Designing a nanobody against Ycf54

The target is Ycf54 from the PX clade: MIIKKSKLSNDEKFVAKYYFVAASNKFLLLSEPLEEILRERVQHYKRIKKPIDFWLLRSPAFLQSEQMKEFKDSLANDCCAIVSTQQSFIVWLKLRLNHVAKGEFFAPTLDIPKPLSFDAKS

The starting nanobody, numbered sequentially along its chain, is: QVQLQESGGGLVQAGGSLRLSCAASGSVEDIFTADWDRQAPGKQRELVATISLGGRTNYADSVKGRFTISRDNAKNTVYLQMNSLKPEDTAVYYCNALILTLGGKPEFYWGQGTQVTVSS

Backbone model:
């Protein structure tokens, strides 16, 4: 995870860029290629002792942000996302998985204070 | 901290039934993919059954029609119903799963195993 320090007020905060693919819960959570992809990547990270830098989020809170307003308008109501700080993984996922939408955001910010939180509102 | 704990093993006569449970405890958001494996003395570990988050199942040929994997997501528990047990089903049964922990982090966990012994 790459974290950039920013000056957002008197508090020093580390802001990072996150990349994601998103689609309906039905598509992403029930897709066999996704389960196989995640299983293999977790096993690979364990072998090379690399900390996990990708996450699967149901109803991710960042999709309700002002940054994501136009993006969310193109998505189904019941969404989940695979998020990572590694752009290459997300680009690869976009190519590998049909019918997913790809995006990016910066967090933590006032609009997205917790990049990996989820929101039951969706 | 997430832990998987198997239970329900024991000694049973051939033709009998057992139900194994695999309970996930700790900071579990979802159990994604879960497997039951088994290992008999002197043999390689083999996959017995698998169940996806959406409930899709697969079985080893040796147990098809006799074993049923299922899950109760509200209890974070995966089950293996074993019917028409045979002496060759004798093994230590292991649960393992890809689990989404706090913040959607995917990690693998393994249980310690539960012994199943089928007498003739």

All structures and binding outcomes here are computed predictions, not measurements.

The binder's Phe108, in CDR3, rests against the target's helical Arg39, Val42 and Gln43. Is Phe108Trp bad news for binding? Yes, it is predicted to be very bad news. The candidate has no reliable docked position, perhaps because tryptophan's double ring is too bulky for this spot.

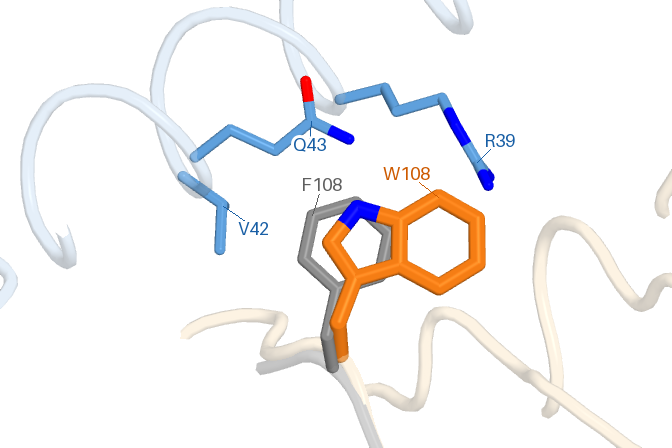
Phe108Trp overlaid on the earlier pose, with the old side chain gray, the new one orange, and the target's Arg39, Val42 and Gln43 blue. Here and below, any dashes link polar atoms that lie close in one sampled model; the text goes by what most predictions agree on, which may be fewer bonds.

Consider Asp30Tyr, Phe32Tyr, Leu53Pro and Phe108Pro together. In CDR1, Asp30 forms a salt bridge with the target's Arg58, and Phe32 lies against its Glu35, Leu38 and Leu56. Leu53 in CDR2 meets the target's Leu29, and Phe108 sits as before. Does this set raise, lower or preserve binding? It lowers predicted binding sharply, leaving no dependable model of the complex. A charge pair goes and prolines may strain two loops, but no single substitution can be blamed.

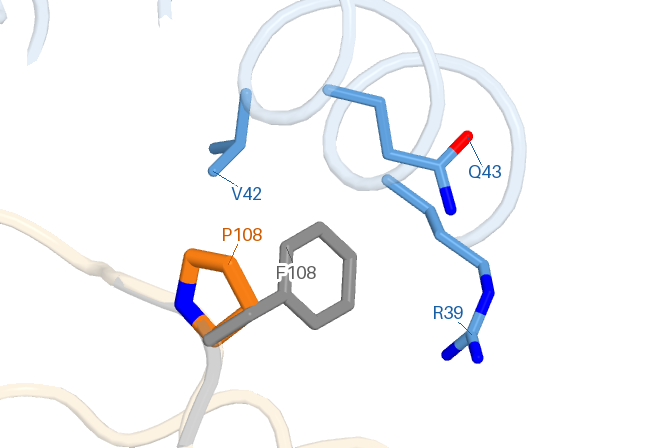
Phe108Pro overlaid on the earlier pose, near the target's Arg39, Val42 and Gln43.

Would Lys105Asn, which replaces a CDR3 side chain lying along the target's Ile52, disrupt binding? Yes, the predicted disruption is severe, and the binder's placement becomes uncertain. Lysine's long carbon stem probably covers the isoleucine in a way that short, polar asparagine cannot.

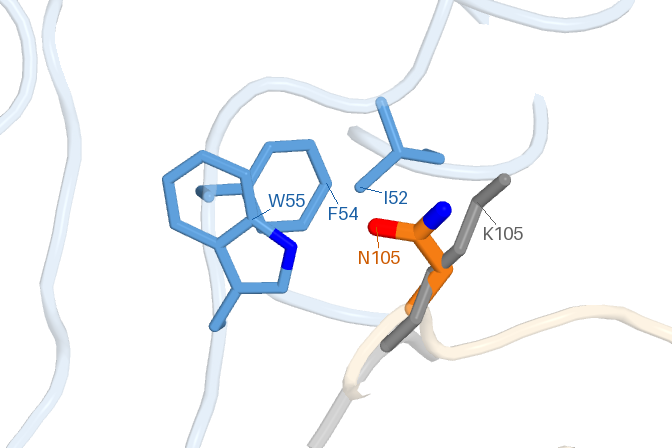
Lys105Asn overlaid on the earlier pose, near the target's Ile52, Phe54 and Trp55.

Arg56 in the binder's CDR2 leans on the target's Glu32 and forms a salt bridge with it. Is Arg56Leu bad news? Yes, predicted binding is plainly worse, with no trustworthy arrangement of the pair. Leucine has no positive charge to offer this acidic patch, which may explain the loss.

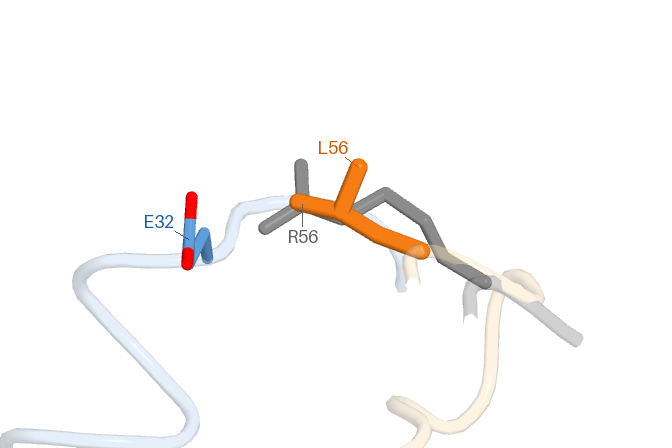
Arg56Leu beside the target's Glu32.

Consider Gly104Thr, where CDR3 makes a backbone-to-backbone hydrogen bond with Leu56 on a target strand. Does binding rise, fall or hold? It falls steeply in the prediction, and no convincing complex emerges. Threonine has the same backbone groups, so its branched side chain may crowd the strand or disfavor a bend that glycine allows.

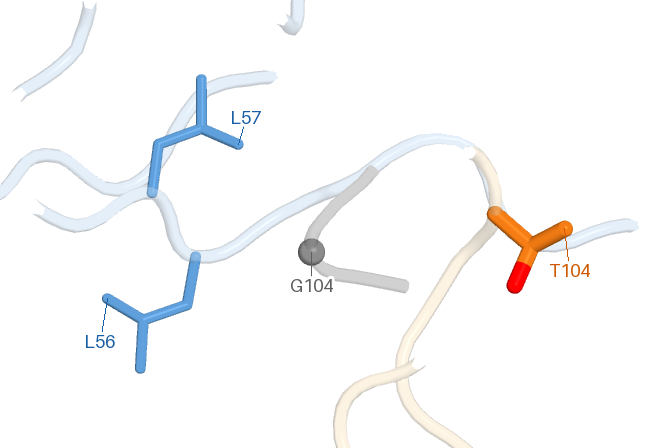
Gly104Thr overlaid on the earlier pose, near the target's Leu56 and Leu57.

Would Pro106Thr, at a CDR3 residue nestled against the target's Val42 and Phe54, disrupt binding? Yes, predicted binding suffers greatly, and the docking is unreliable. Proline likely supplies both a nonpolar surface and a stiff backbone, whereas threonine loosens the loop and introduces a hydroxyl.

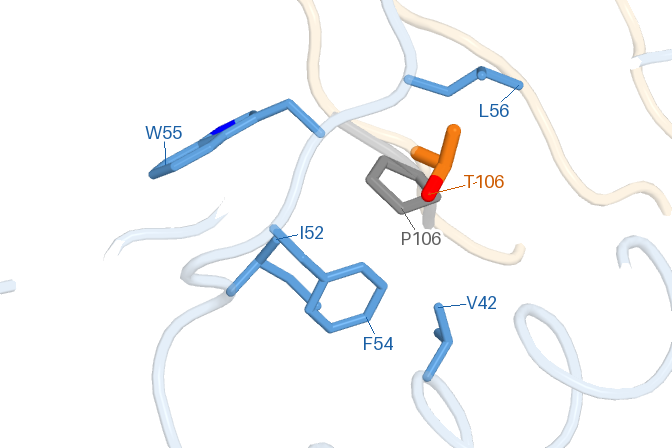
Pro106Thr overlaid on the earlier pose, near the target's Val42, Phe54 and Leu56.

Glu107 in CDR3 only grazes the target's Val42. Is Glu107Asp bad news? No, it is predicted to be good news, and this candidate replaces the starting sequence as the best design so far. Asp107 forms a salt bridge with the target's Lys46, suggesting that the shorter side chain positions the same charge more usefully.

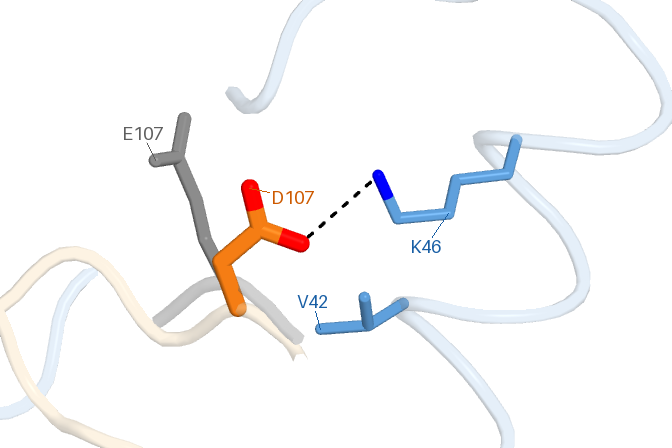
Glu107Asp with the target's Val42 and Lys46.

Consider Thr33Ile, at a CDR1 residue that hydrogen-bonds to the target's Glu35. Does it raise, lower or preserve binding? It roughly preserves predicted binding and is not kept. Isoleucine rests on Glu35 without the hydrogen bond, while the binder's Arg56 gains a salt bridge to Glu35 and a hydrogen bond to the backbone of the target's Leu30. The binder's Leu98 shifts from the target's Arg39 to Val42. These gains and losses may simply cancel.

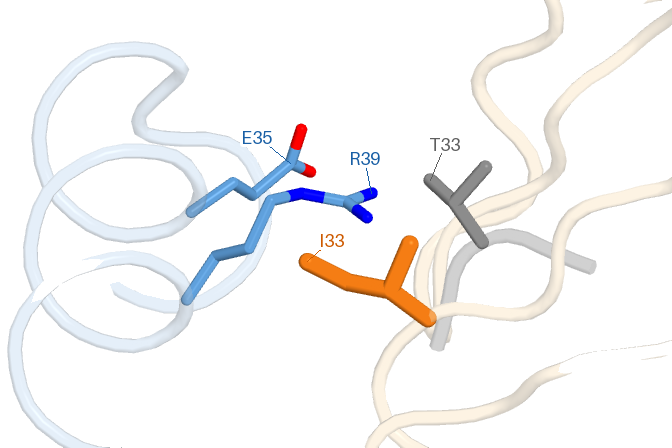
Thr33Ile with the target's Glu35 and Arg39.

Would Phe32Leu, in the binder's contact with the target's Glu35, Leu38 and Leu56, disrupt binding? Yes, predicted binding drops heavily, with no well-defined complex. In this version of the binder, the smaller leucine may leave too much of the ring's space unfilled.

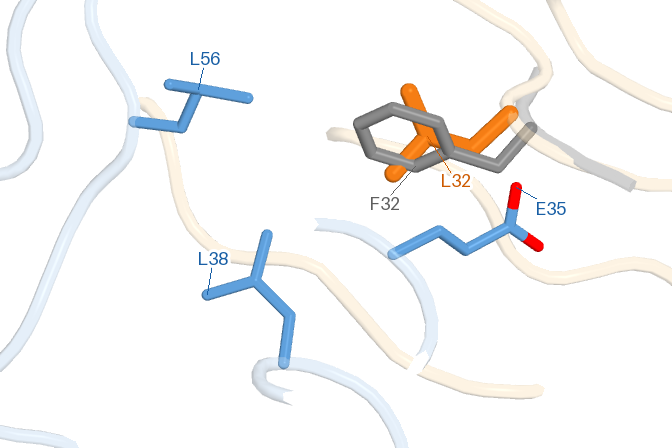
Phe32Leu overlaid on the earlier pose, near the target's Glu35, Leu38 and Leu56.

Leu98 in CDR3 lies against the target's Arg39. Is Leu98Glu bad news? Yes, the predicted damage is large, and the binder finds no clear placement. Although glutamate could in principle pair with arginine, this position probably needs a nonpolar group against the arginine's stem and the surrounding helix.

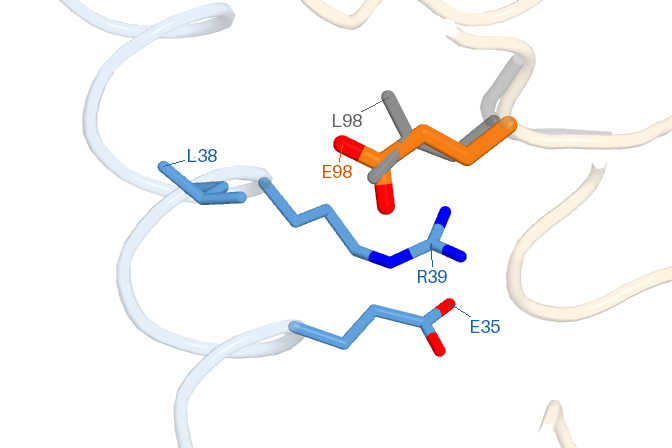
Leu98Glu overlaid on the earlier pose, near the target's Glu35, Leu38 and Arg39.

Consider Leu100Met, at a CDR3 contact with the target's Leu56. Does binding rise, fall or hold? It holds about level in the prediction, so leucine stays. Methionine reaches the target's Leu38 as well as Leu56, and the binder's Pro106 picks up the target's Ile52. Either flexible or branched nonpolar side chains seem acceptable here, and the added contacts bring no clear benefit.

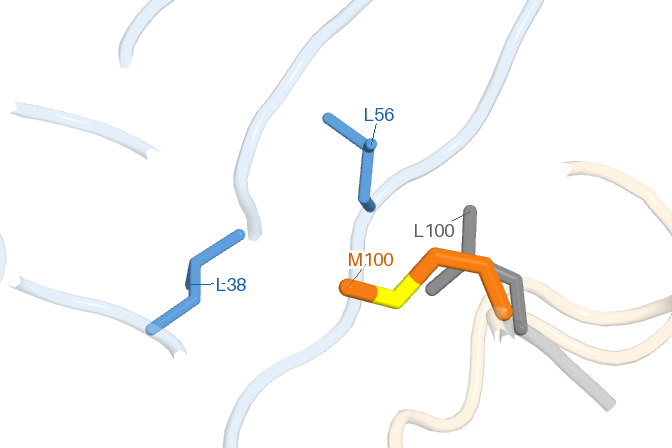
Leu100Met with the target's Leu38 and Leu56.

Would Leu98Gln, again changing the residue that rests on the target's Arg39, disrupt binding? Yes, predicted binding is far poorer, with no credible docking. Since neutral glutamine fares as badly as glutamate, losing leucine's nonpolar surface is a likelier cause than adding charge.

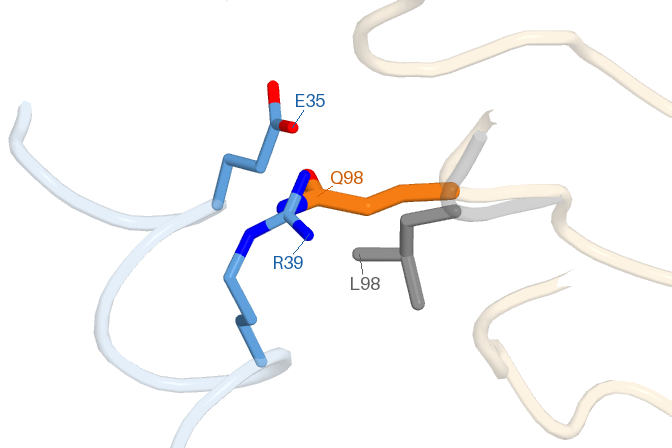
Leu98Gln overlaid on the earlier pose, near the target's Glu35 and Arg39.

The binder's Glu29 and Leu102 have no lasting target contacts, Gly103 skims the target's Trp55 and Leu57, and Phe32 lies against its Glu35, Leu38 and Leu56. Is combining Glu29Leu, Phe32Leu, Leu102Arg and Gly103Asn bad news? No, it is predicted to be good news, and all four enter the best design so far.

Leu29 settles against the target's Phe118 and Ala120. Arg102 and Asn103 brush Phe118, Asn103 still skims Trp55 and Leu57, and Leu32 only lightly meets the ring's former partners. The binder's Ser52 and Thr33 now press on the target's Glu35, and Thr33 moves its hydrogen bond from Glu35 to Arg39. The new nonpolar contact is a plausible contributor, but no substitution can take the credit alone. Phe32Leu, so costly by itself, is tolerated in this company.

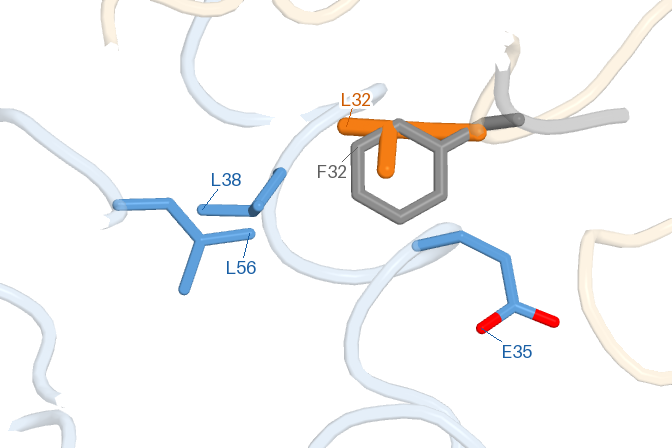
Phe32Leu with the target's Glu35, Leu38 and Leu56.

Consider Asn103Gln, where CDR3 brushes the target's Trp55, Leu57 and Phe118. Does it raise, lower or preserve binding? It preserves predicted binding and is set aside. Glutamine makes the same faint contacts, though the binder's Thr33 loses its hydrogen bond to the target's Arg39. This peripheral position appears indifferent to the extra length.

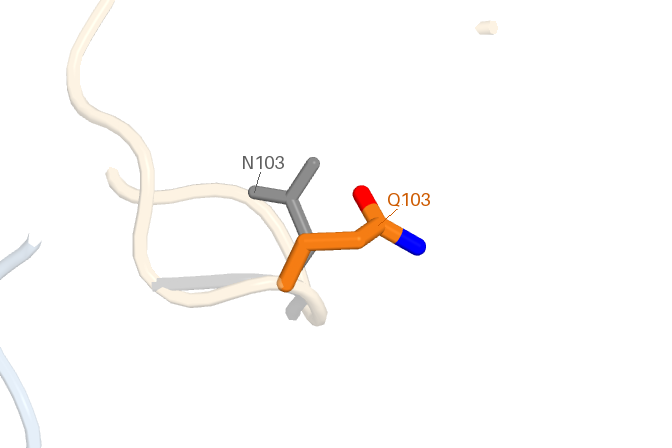
Asn103Gln, with no target residue close enough to be drawn.

Would Phe108Leu, at the binder's contact with the target's Arg39, Val42 and Gln43, disrupt binding? No, it enhances predicted binding and joins the best design so far. Leucine keeps Val42 and Gln43 but eases away from Arg39, which also loses its hydrogen bond with the binder's Thr33. These contacts alone do not explain the gain, though the tryptophan result also suggests that a compact side chain fits better.

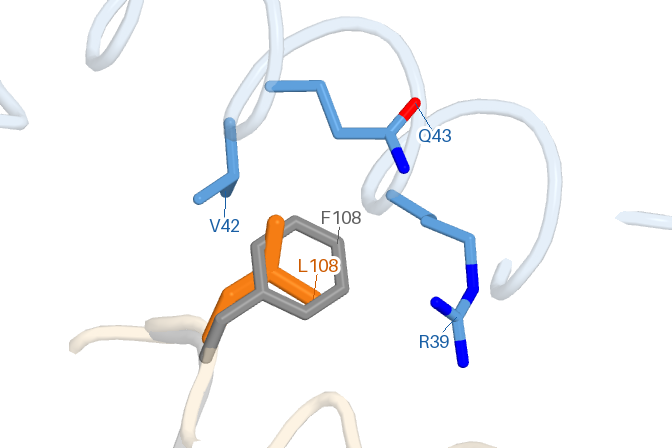
Phe108Leu with the target's Arg39, Val42 and Gln43.

The binder's Asp107 forms a salt bridge with the target's Lys46. Is Asp107Trp bad news? It is predicted to be neither good nor bad, so aspartate remains. Tryptophan spreads over the target's Val42, Lys46 and Ile52, while the binder's Lys105 loses a hydrogen bond to the Ile52 backbone. Broad packing apparently makes up for the lost polar interactions.

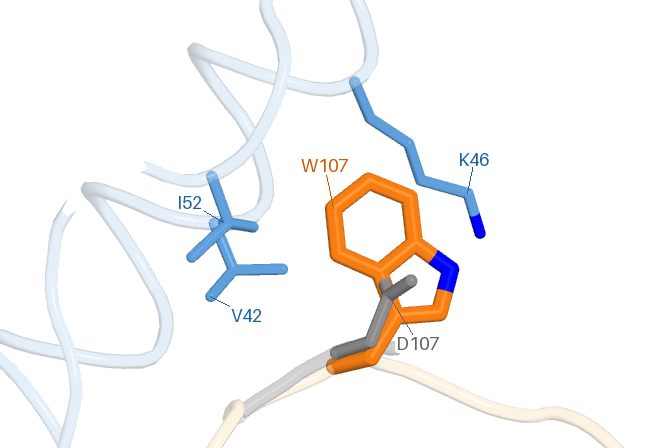
Asp107Trp with the target's Val42, Lys46 and Ile52.

Consider Thr33Ile again, now that the binder's threonine rests against the target's Glu35 and Arg39 without a hydrogen bond to either. Does binding rise, fall or hold? It rises in the prediction, and the substitution is kept. Isoleucine covers both residues and reaches the target's Glu36. Unlike before, it has no hydrogen bond to sacrifice, which may be why added packing now pays off.

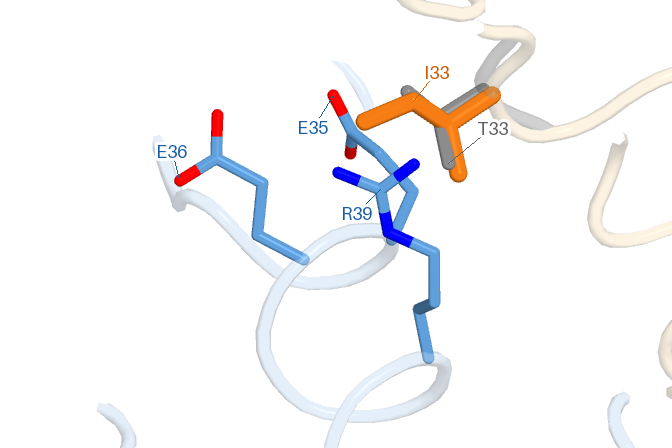
Thr33Ile with the target's Glu35, Glu36 and Arg39.

The best design overall carries Glu29Leu, Phe32Leu, Thr33Ile, Leu102Arg, Gly103Asn, Glu107Asp and Phe108Leu. It has a confidently modelled interface and is predicted to bind far better than the start.

Its sequence is: QVQLQESGGGLVQAGGSLRLSCAASGSVLDILIADWDRQAPGKQRELVATISLGGRTNYADSVKGRFTISRDNAKNTVYLQMNSLKPEDTAVYYCNALILTRNGKPDLYWGQGTQVTVSS

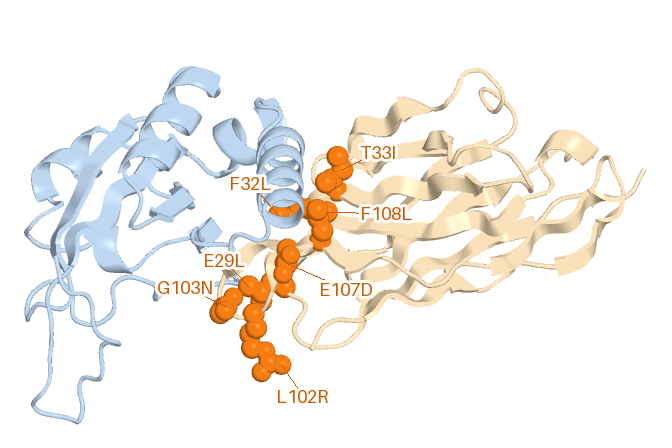
The final complex, with the target pale blue, the binder pale orange and the changed side chains as orange spheres.

Against Ycf54, the predictions favor nonpolar side chains of moderate size along the target's helix from Glu35 to Gln43, supplied by the binder's Ile33, Leu98 and Leu108. They also favor keeping CDR3 fitted to the target's Ile52 to Leu56 stretch, with leucine or methionine at 100, glycine at 104, lysine at 105 and proline at 106. In the final model, the binder's Leu32 also meets the target's Leu56, and its Leu29 reaches Phe118 and Ala120, though their separate contributions are unknown.

Around this core, the predictions favor complementary charges: the binder's Arg56 by the target's Glu32 or Glu35, and Asp107 by Lys46, where tryptophan serves about as well. The binder's Asp35 pairs with the target's Arg39 in both the starting and final models, but is never varied. The predictions argue against polar residues at binder position 98, tryptophan at 108, threonine at 104 or 106, asparagine at 105 and leucine at 56. Positions 32 and 33 depend on the rest of the design, so substitutions there deserve a fresh test whenever their surroundings change.